Reading antibody substitutions against a helix-turn-helix protein

A tyrosine, with its broad aromatic ring, sits on a helix of this target, a helix-turn-helix protein from Eubacteriales. It shares the site with a histidine, several hydrophobic side chains and a helix bearing aspartates. The binder is an antibody Fv with chains VH and VL. Every structure and outcome here is predicted, and none is measured.

Target: MENKFASRLKILRMSHRMTQDQVANYLGASRQAIANYEHGKRECGIDSLIMLSDLFGVTVDYLVGHSDEKN

Starting design: VH: QVQLQQSGPRLVRPSQTLSLTCAISGDSITEDFIFWSWIRQSPSRGLEWLGRTRYTDRWRNDYAVSVKSRITVNPDTSRNQFTLQLNSVTPEDTALYYCARYNVLNSAFDIWGQGTLVTVSS VL: QSALTQPASVSGSPGQSITISCTGTSSDVRNLNLVSWYQQHPDKAPKVLLYEVSKRPSGVSSRFSGSKSGNTASLTISGLQAEDQADYHCSSRAGMRRLVFGGGTKLTVL

Structure prediction before any mutation:
């Protein structure tokens, strides 16, 4: 099953008008790490998923593509 | 220019509920990436973060572990203000209470209210 | 209890430089990339001096600078002046959703 994390992260970031640097700063990661997540080169850890869920107000299930329901 | 104006009673009896209001001017309470926060200060404990509310697609709250069983932060969009309710107070809740705007993008409390000294005593 | 440790007091003479430390004391505050510093004069609300370790808001003197090494962040005040006498607080994230303050440092200008 192909997960949707890379595309959903990018869409959420852009729809909230955030830069990759701003998301990286929030996660305590590098800008390149965010770029790698958005291009599907790497996956983030569980702590980062929970933090992204909190940042964008969506479920972890939505972030990873297990559900299409944001809430 | 954004300003936070606090109001509320300055004396509260033990076991009652402490209730404070923070009115926002120059910004919207639904502003993206802003945590509307309550912080208190006492000589023995210094500055103590109590909790916050924020708006995304709905209101979301987070509270300090030490008070999470007693605290509620209530946003009011129509009045552009948010309130602190702290239940079952004791004299140890006597403190100078601040509301503050936390900007997630800068990771800082960049605007503070004037402070309200609340005394909890009989 | 604070997860960020600051010295209770620091003193210096006009013109000197002083440094105030802020040390993470639990695993969930070891990453101080988001530390912020606040100056508080008596009977006044705190005011942000620095954010993200070393960035200064508009209007804050370049005499205030910040750094970090390991799990310790530092605020340095150069060219110490009488009006710098105040309380100084650090703050950082604790875990995913909580914020914490250090215990505060009283700076006395002799």
């Amino acid at each position: 099953m192909e997960n949707k994390f890379a595309s959903r992260l990018k869409i959420l970031r852009m729809s909230h008008r955030m830069t990759q640097d701003q998301v990286a700063n929030y996660l305590g990661a590098s800008r390149q790490a965010i770029a790698n997540y958005e291009h599907g080169k790497r996956e983030c850890g569980i702590d980062s998923l929970i933090m992204l869920s909190d940042l964008f107000g969506v479920t972890v299930d939505y972030l990873v593509g297990h559900s299409d329901e944001k809430n | 220019q954004v300003q936070l104006q606090q109001s509320g009673p300055r004396l509260v009896r033990p076991s009652q509920t402490l209730s404070l209001t923070c009115a926002i001017s120059g910004d919207s309470i639904t502003e993206d990436f802003i945590f509307w926060s309550w912080i208190r200060q006492s000589p023995s404990r210094g500055l103590e973060w109590l909790g916050r509310t924020r708006y995304t697609d709905r209101w979301r709250n987070d509270y300090a572990v030490s008070v999470k069983s007693r605290i509620t932060v209530n946003p009011d969009t129509s009045r552009n203000q948010f309130t602190l309710q702290l239940n079952s107070v004791t004299p140890e809740d006597t403190a100078l209470y601040y509301c503050a705007r936390y900007n997630v993008l800068n990771s800082a409390f960049d605007i503070w209210g004037q402070g309200t000294l609340v005394t909890v005593s009989s | 209890q604070s997860a960020l440790t600051q010295p209770a007091s620091v003193s210096g003479s006009p013109g000197q430089s002083i440094t105030i430390s802020c040390t993470g004391t639990s695993s969930d505050v070891r990453n101080l990339n988001l530390v912020s510093w606040y100056q508080q004069h008596p009977d006044k609300a705190p005011k942000v001096l620095l954010y993200e370790v070393s960035k200064r808001p508009s209007g804050v003197s370049s005499r205030f600078s910040g750094s970090k090494s390991g799990n310790t962040a530092s605020l340095t005040i150069s060219g110490l002046q009488a009006e710098d006498q105040a309380d100084y607080h650090c703050s950082s994230r604790a875990g995913m959703r909580r914020l914490v303050f250090g215990g505060g440092t009283k700076l006395t200008v002799l």

Numbering is sequential along each chain, and antibody residues carry a VH or VL label. At the start, VH D32 and VH F33 meet target H16, while VH CDR-H2 reaches target D54, G57 and N71. In CDR-H3, VH V104 rests on target Y26 and VH L105 on target M18. VL covers target N25, I50, M51 and D54. This design is the initial running best.

The first variant, VH V104L in CDR-H3, scores level with the start, so valine stays. Leucine keeps the contact with target Y26 and extends to target L55. Elsewhere, VH R54 gains a hydrogen bond, VH D57 loses one, and VL M96 shifts from target I50 to D47. The gains and losses may cancel.

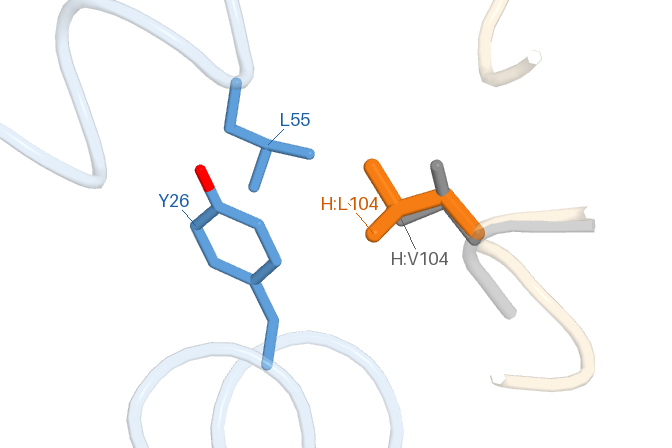
VH V104L is shown with target Y26 and L55, with the old side chain gray, the new one orange and the target's residues blue. Only one of the repeated predictions is pictured each time, with dashes for its possible hydrogen bonds; a bond that most other predictions lack is treated as absent in the text.

VH R54E, in CDR-H2, scores below the running best. Arginine donates a hydrogen bond to the backbone of target D54, whereas the glutamate variant has no reliably predicted placement. Glutamate cannot donate that bond, and it probably brings negative charge too near the aspartate.

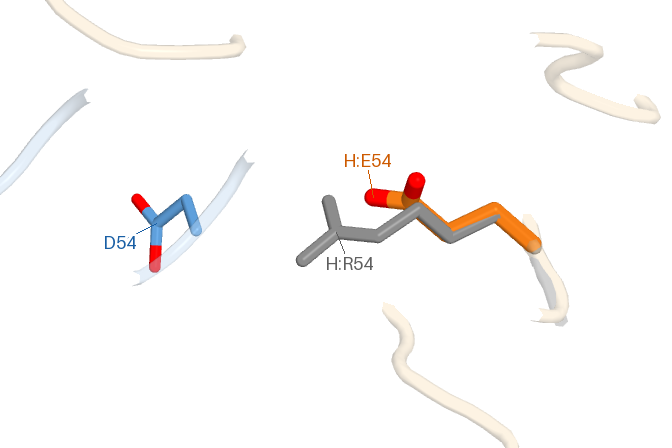
VH R54E is laid onto the earlier design's pose beside target D54.

With VH F33N in CDR-H1, the design scores above the start and becomes the running best. Phenylalanine lies against target H16, M18 and L55, while asparagine hydrogen-bonds to the backbone of target H16. VH D32 also settles against that histidine, and VL M96 gains contact with target D47. A small polar group seems to suit this spot better than a broad hydrophobic ring.

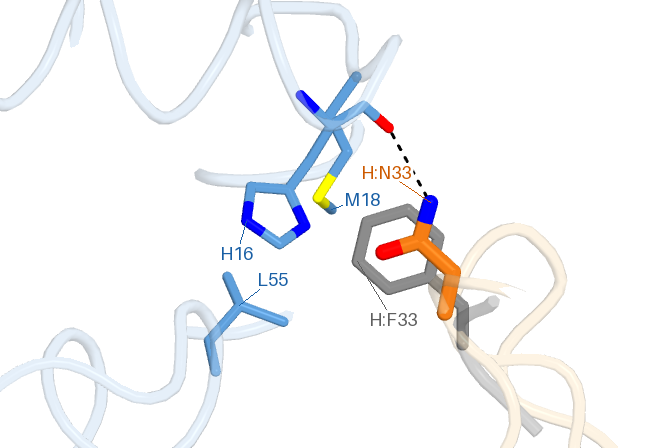
VH F33N appears with target H16, M18 and L55.

The CDR-L3 substitution VL R93L scores far below the running best. In that design, the arginine hydrogen-bonds to the backbone of target Y26. With leucine, the arrangement of the complex is uncertain. Leucine is shorter and its side chain has no donor, so the loss of a polar anchor is a plausible cause.

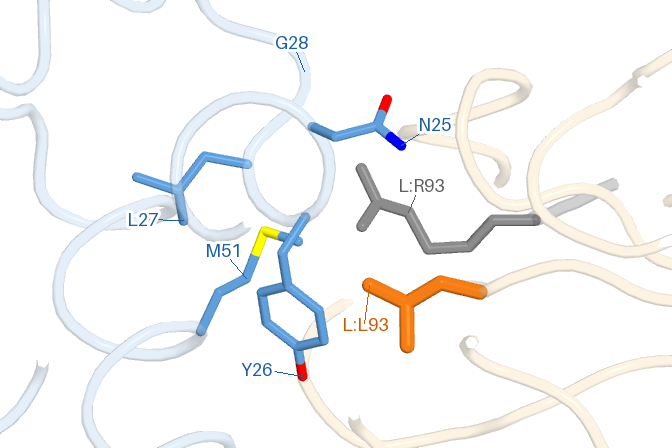
VL R93L is drawn with target N25, Y26, L27, G28 and M51.

The next variant combines VH T56S in CDR-H2 with VL L34N in CDR-L1, and scores far below the running best. The threonine touches target F56 and G57, and the leucine touches target N25. Their replacements cannot be placed with confidence. Both substitutions remove nonpolar surface, which may loosen the fit, but their effects cannot be separated.

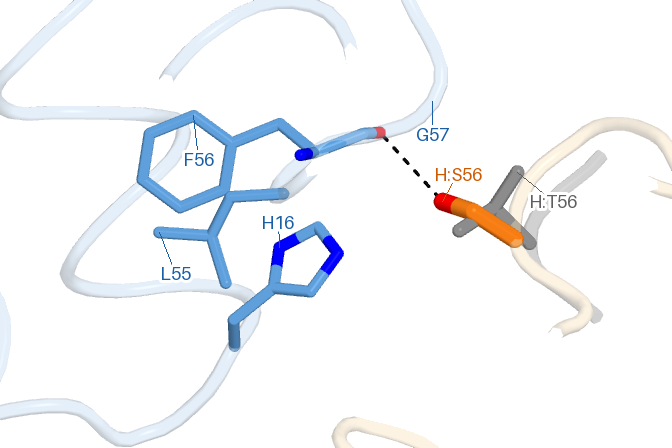
VH T56S is shown near target H16, L55, F56 and G57.

VH D32N, in CDR-H1, scores below the running best. Aspartate both hydrogen-bonds to target H16 and rests against it, whereas asparagine only grazes it. Since these side chains are nearly the same size, the negative charge probably helps hold the histidine.

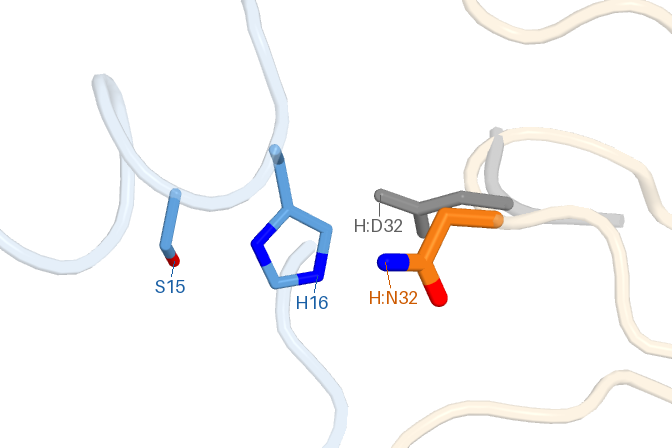
VH D32N appears beside target S15 and H16.

A variant carrying VL M96F in CDR-L3 scores below the running best. Methionine spreads across target D47, I50 and M51, but no dependable placement emerges for phenylalanine. A rigid, wholly nonpolar ring may be a poor match for a patch that mixes hydrophobic side chains with an acid.

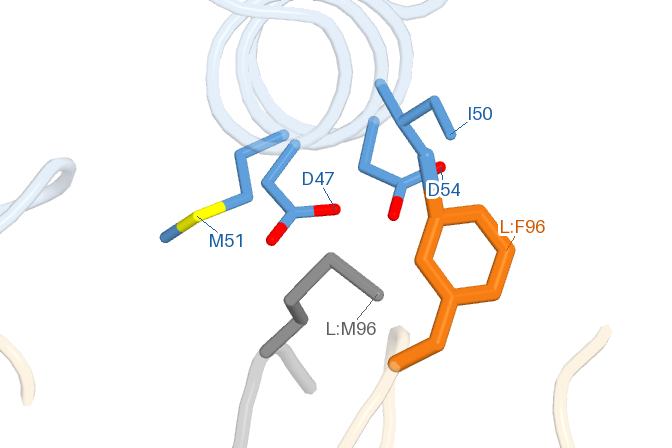
VL M96F is drawn with target D47, I50, M51 and D54.

In CDR-H3, VH L105F scores far below the running best. Leucine fits against target M18 and Q22, while the phenylalanine variant leaves the docking unresolved. Both residues are hydrophobic, which suggests that the ring's size or shape is the difficulty.

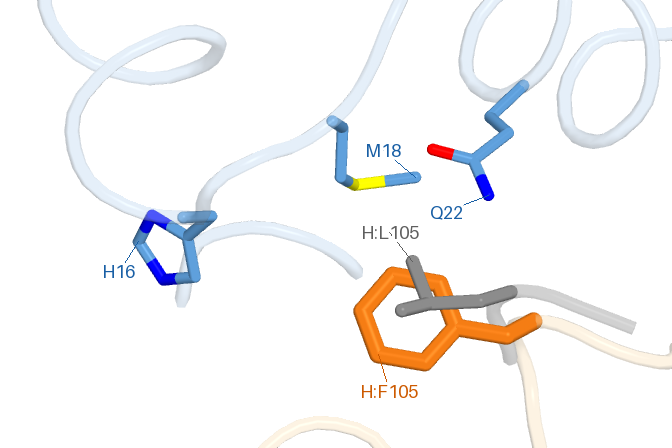
VH L105F is shown with target H16, M18 and Q22.

Together, VH S107F in CDR-H3 and VL M96Y in CDR-L3 score above the running best, and both are carried forward. The serine has no consistent target contact, but phenylalanine reaches target Y26. VL Y96 preserves methionine's contacts with target D47, I50 and M51 and adds a hydrogen bond to the aspartate. Its hydroxyl may supply what phenylalanine lacks at that position.

Other contacts move too: VH N33 rests on target H16, VH V104 meets target M18, and the VH L105 backbone hydrogen-bonds to target Q22, while VL R93 loses its bond to target Y26. Neither substitution can take the credit alone.

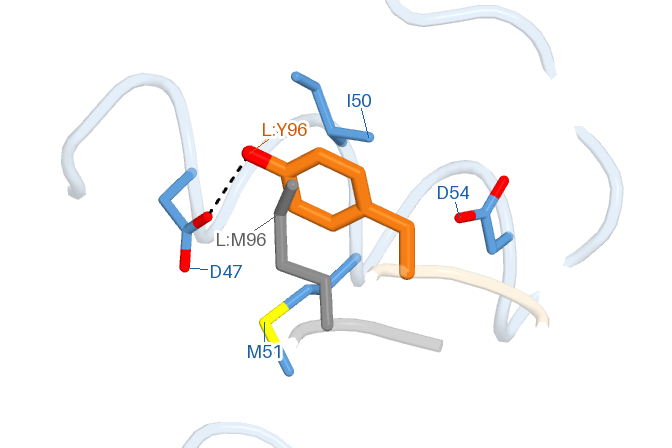
VL M96Y appears with target D47, I50, M51 and D54.

VH N33F restores the starting residue and scores below the running best. The ring touches target H16, M18, L55 and F56, but gives up the hydrogen bond to the histidine's backbone, and VH V104 loses target M18. Asparagine is thus favored in both backgrounds, suggesting that a well-placed hydrogen bond matters more here than wider contact.

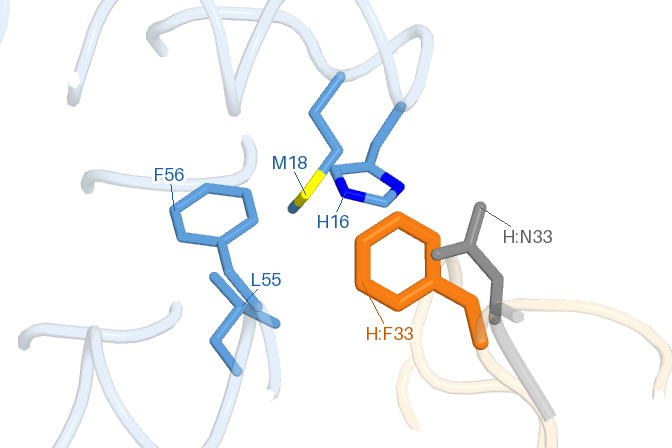
VH N33F is drawn among target H16, M18, L55 and F56.

With VL Y96P, the design scores below the running best. Proline retains only target I50 from the tyrosine's contacts, losing the hydrogen bond to target D47. VL R93 picks up target M51, and VH V104 leaves target M18. This comparison supports a role for the tyrosine itself, although proline may also alter the loop's backbone.

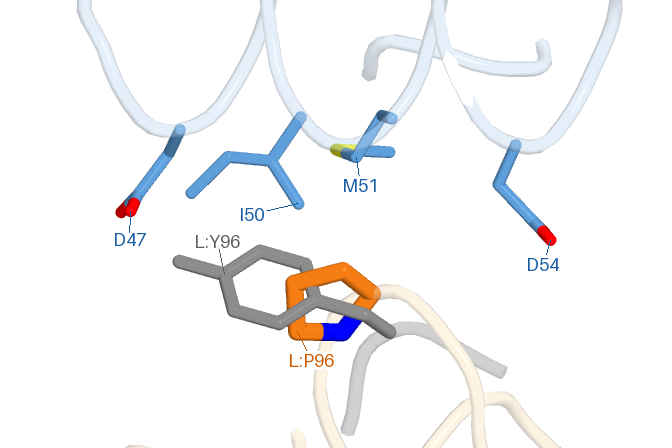
VL Y96P is shown alongside target D47, I50, M51 and D54.

VH V104I scores above the running best and is kept. Valine in this background rests on target M18, while isoleucine lightly brushes target H16, M18 and L55. VH F107 takes over contact with target M18 from VH L105. VH N33 stops resting on target H16, and VL N31 loses a hydrogen bond to target N25. These contacts do not clearly explain the gain. Isoleucine adds a carbon while keeping valine's branch near the backbone, which might matter, though leucine was tried in a different background.

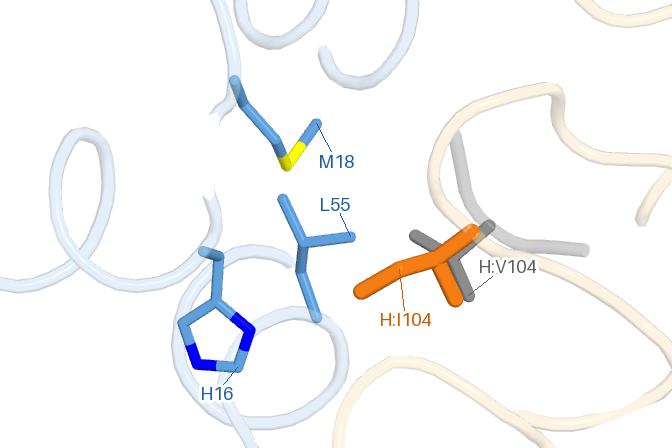
VH V104I appears near target H16, M18 and L55.

The CDR-H2 substitution VH R60Y scores below the running best. Arginine forms a salt bridge with target D54 and lies against target G57. Tyrosine stays against the glycine and hydrogen-bonds to its backbone, while VH T56 stops resting on it. The new bond apparently does not make up for the lost charge pairing.

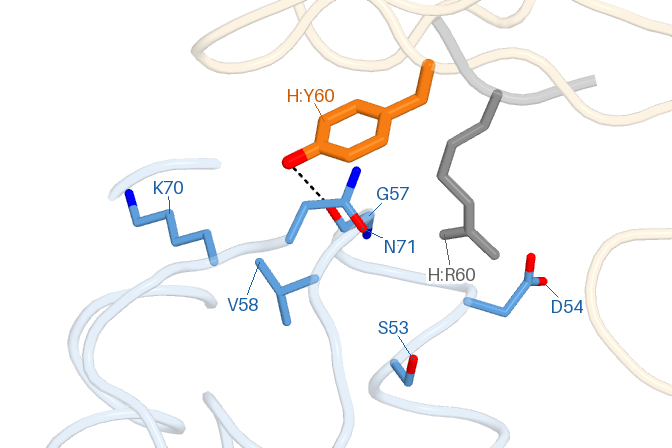
VH R60Y is drawn with target S53, D54, G57, V58, K70 and N71.

Back in CDR-H3, VH L105I scores below the running best. Both residues hydrogen-bond to target Q22 through their own backbone, so the contacts leave the result unexplained. Taken with the phenylalanine variant, it suggests a preference for leucine's particular shape.

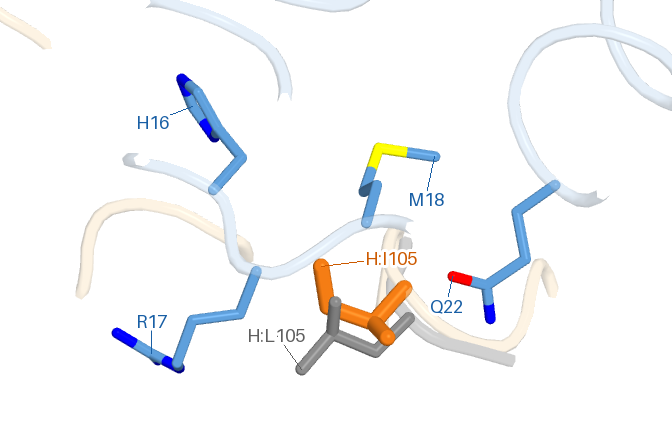
VH L105I is shown with target H16, R17, M18 and Q22.

A variant with VH N33E scores below the running best. Asparagine here hydrogen-bonds to both the backbone and side chain of target H16. Glutamate merely rests against the histidine and forms a salt bridge with target R17. VL also shifts: VL N33 gains hydrogen bonds to target N25, while VL R30 loses its salt bridge with target D47. Like phenylalanine, glutamate lacks the side-chain donor that this position seems to favor.

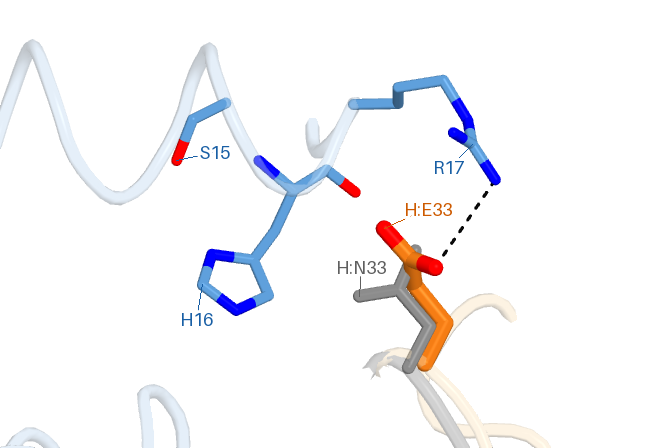
VH N33E appears beside target S15, H16 and R17.

VH Y102G, in CDR-H3, scores far above the running best and replaces it. Neither residue makes lasting contact with the target, so the effect is probably indirect. VH D32 regains a hydrogen bond to target H16, and VH L105 trades its backbone bond for close contact with target M18 and Q22. VH T56 loses a hydrogen bond to target G57, and VH F107 leaves target M18. Removing the ring, or allowing more backbone freedom, may let the loop settle differently.

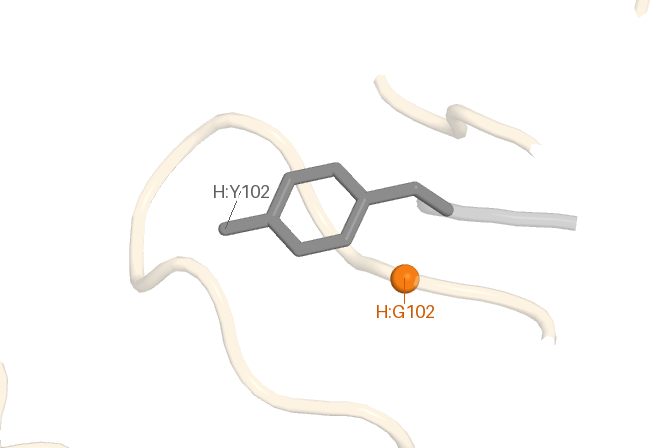
VH Y102G is shown with no target residue close enough to be drawn.

This variant is the best overall. It scores far above the start, and its interface is predicted with confidence. It carries VH F33N, VH Y102G, VH V104I, VH S107F and VL M96Y.

Final design: VH: QVQLQQSGPRLVRPSQTLSLTCAISGDSITEDNIFWSWIRQSPSRGLEWLGRTRYTDRWRNDYAVSVKSRITVNPDTSRNQFTLQLNSVTPEDTALYYCARGNILNFAFDIWGQGTLVTVSS VL: QSALTQPASVSGSPGQSITISCTGTSSDVRNLNLVSWYQQHPDKAPKVLLYEVSKRPSGVSSRFSGSKSGNTASLTISGLQAEDQADYHCSSRAGYRRLVFGGGTKLTVL

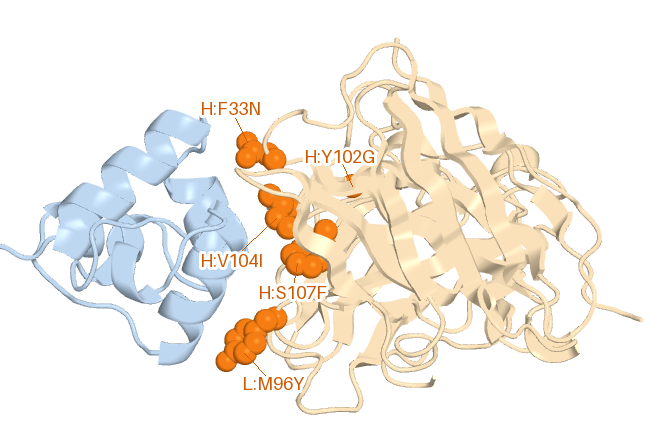
The whole final complex is shown with the target pale blue, the binder pale orange and the side chains that differ from the start as orange spheres.

The predictions favor a hydrophobic CDR-H3 supported by specific polar contacts. VH I104 and VH L105 cover target L55, the leucine also meets target M18 and Q22, and VH F107 lies on target Y26, though its contribution is never isolated. Glycine is strongly favored over tyrosine at VH 102. Around target H16, the preference is for an acid at VH 32 and a small hydrogen-bond donor at VH 33.

Arginines are favored at VH 54, VH 60 and VL 93, where they reach the target's backbone at D54 and L55, at G57, and at Y26, respectively. Tyrosine at VL 96 covers target I50 and M51 while hydrogen-bonding to target D47. VL R30 and VL R97 pair with target D47 and D54, and VL E52 hydrogen-bonds to target N25, although no variant tests these positions.

The changes that the predictions disfavor are the tested replacements of those backbone-binding arginines, asparagine at VH 32, phenylalanine or glutamate at VH 33, phenylalanine or isoleucine at VH 105, phenylalanine or proline at VL 96, and removing nonpolar surface from VH T56 and VL L34 together.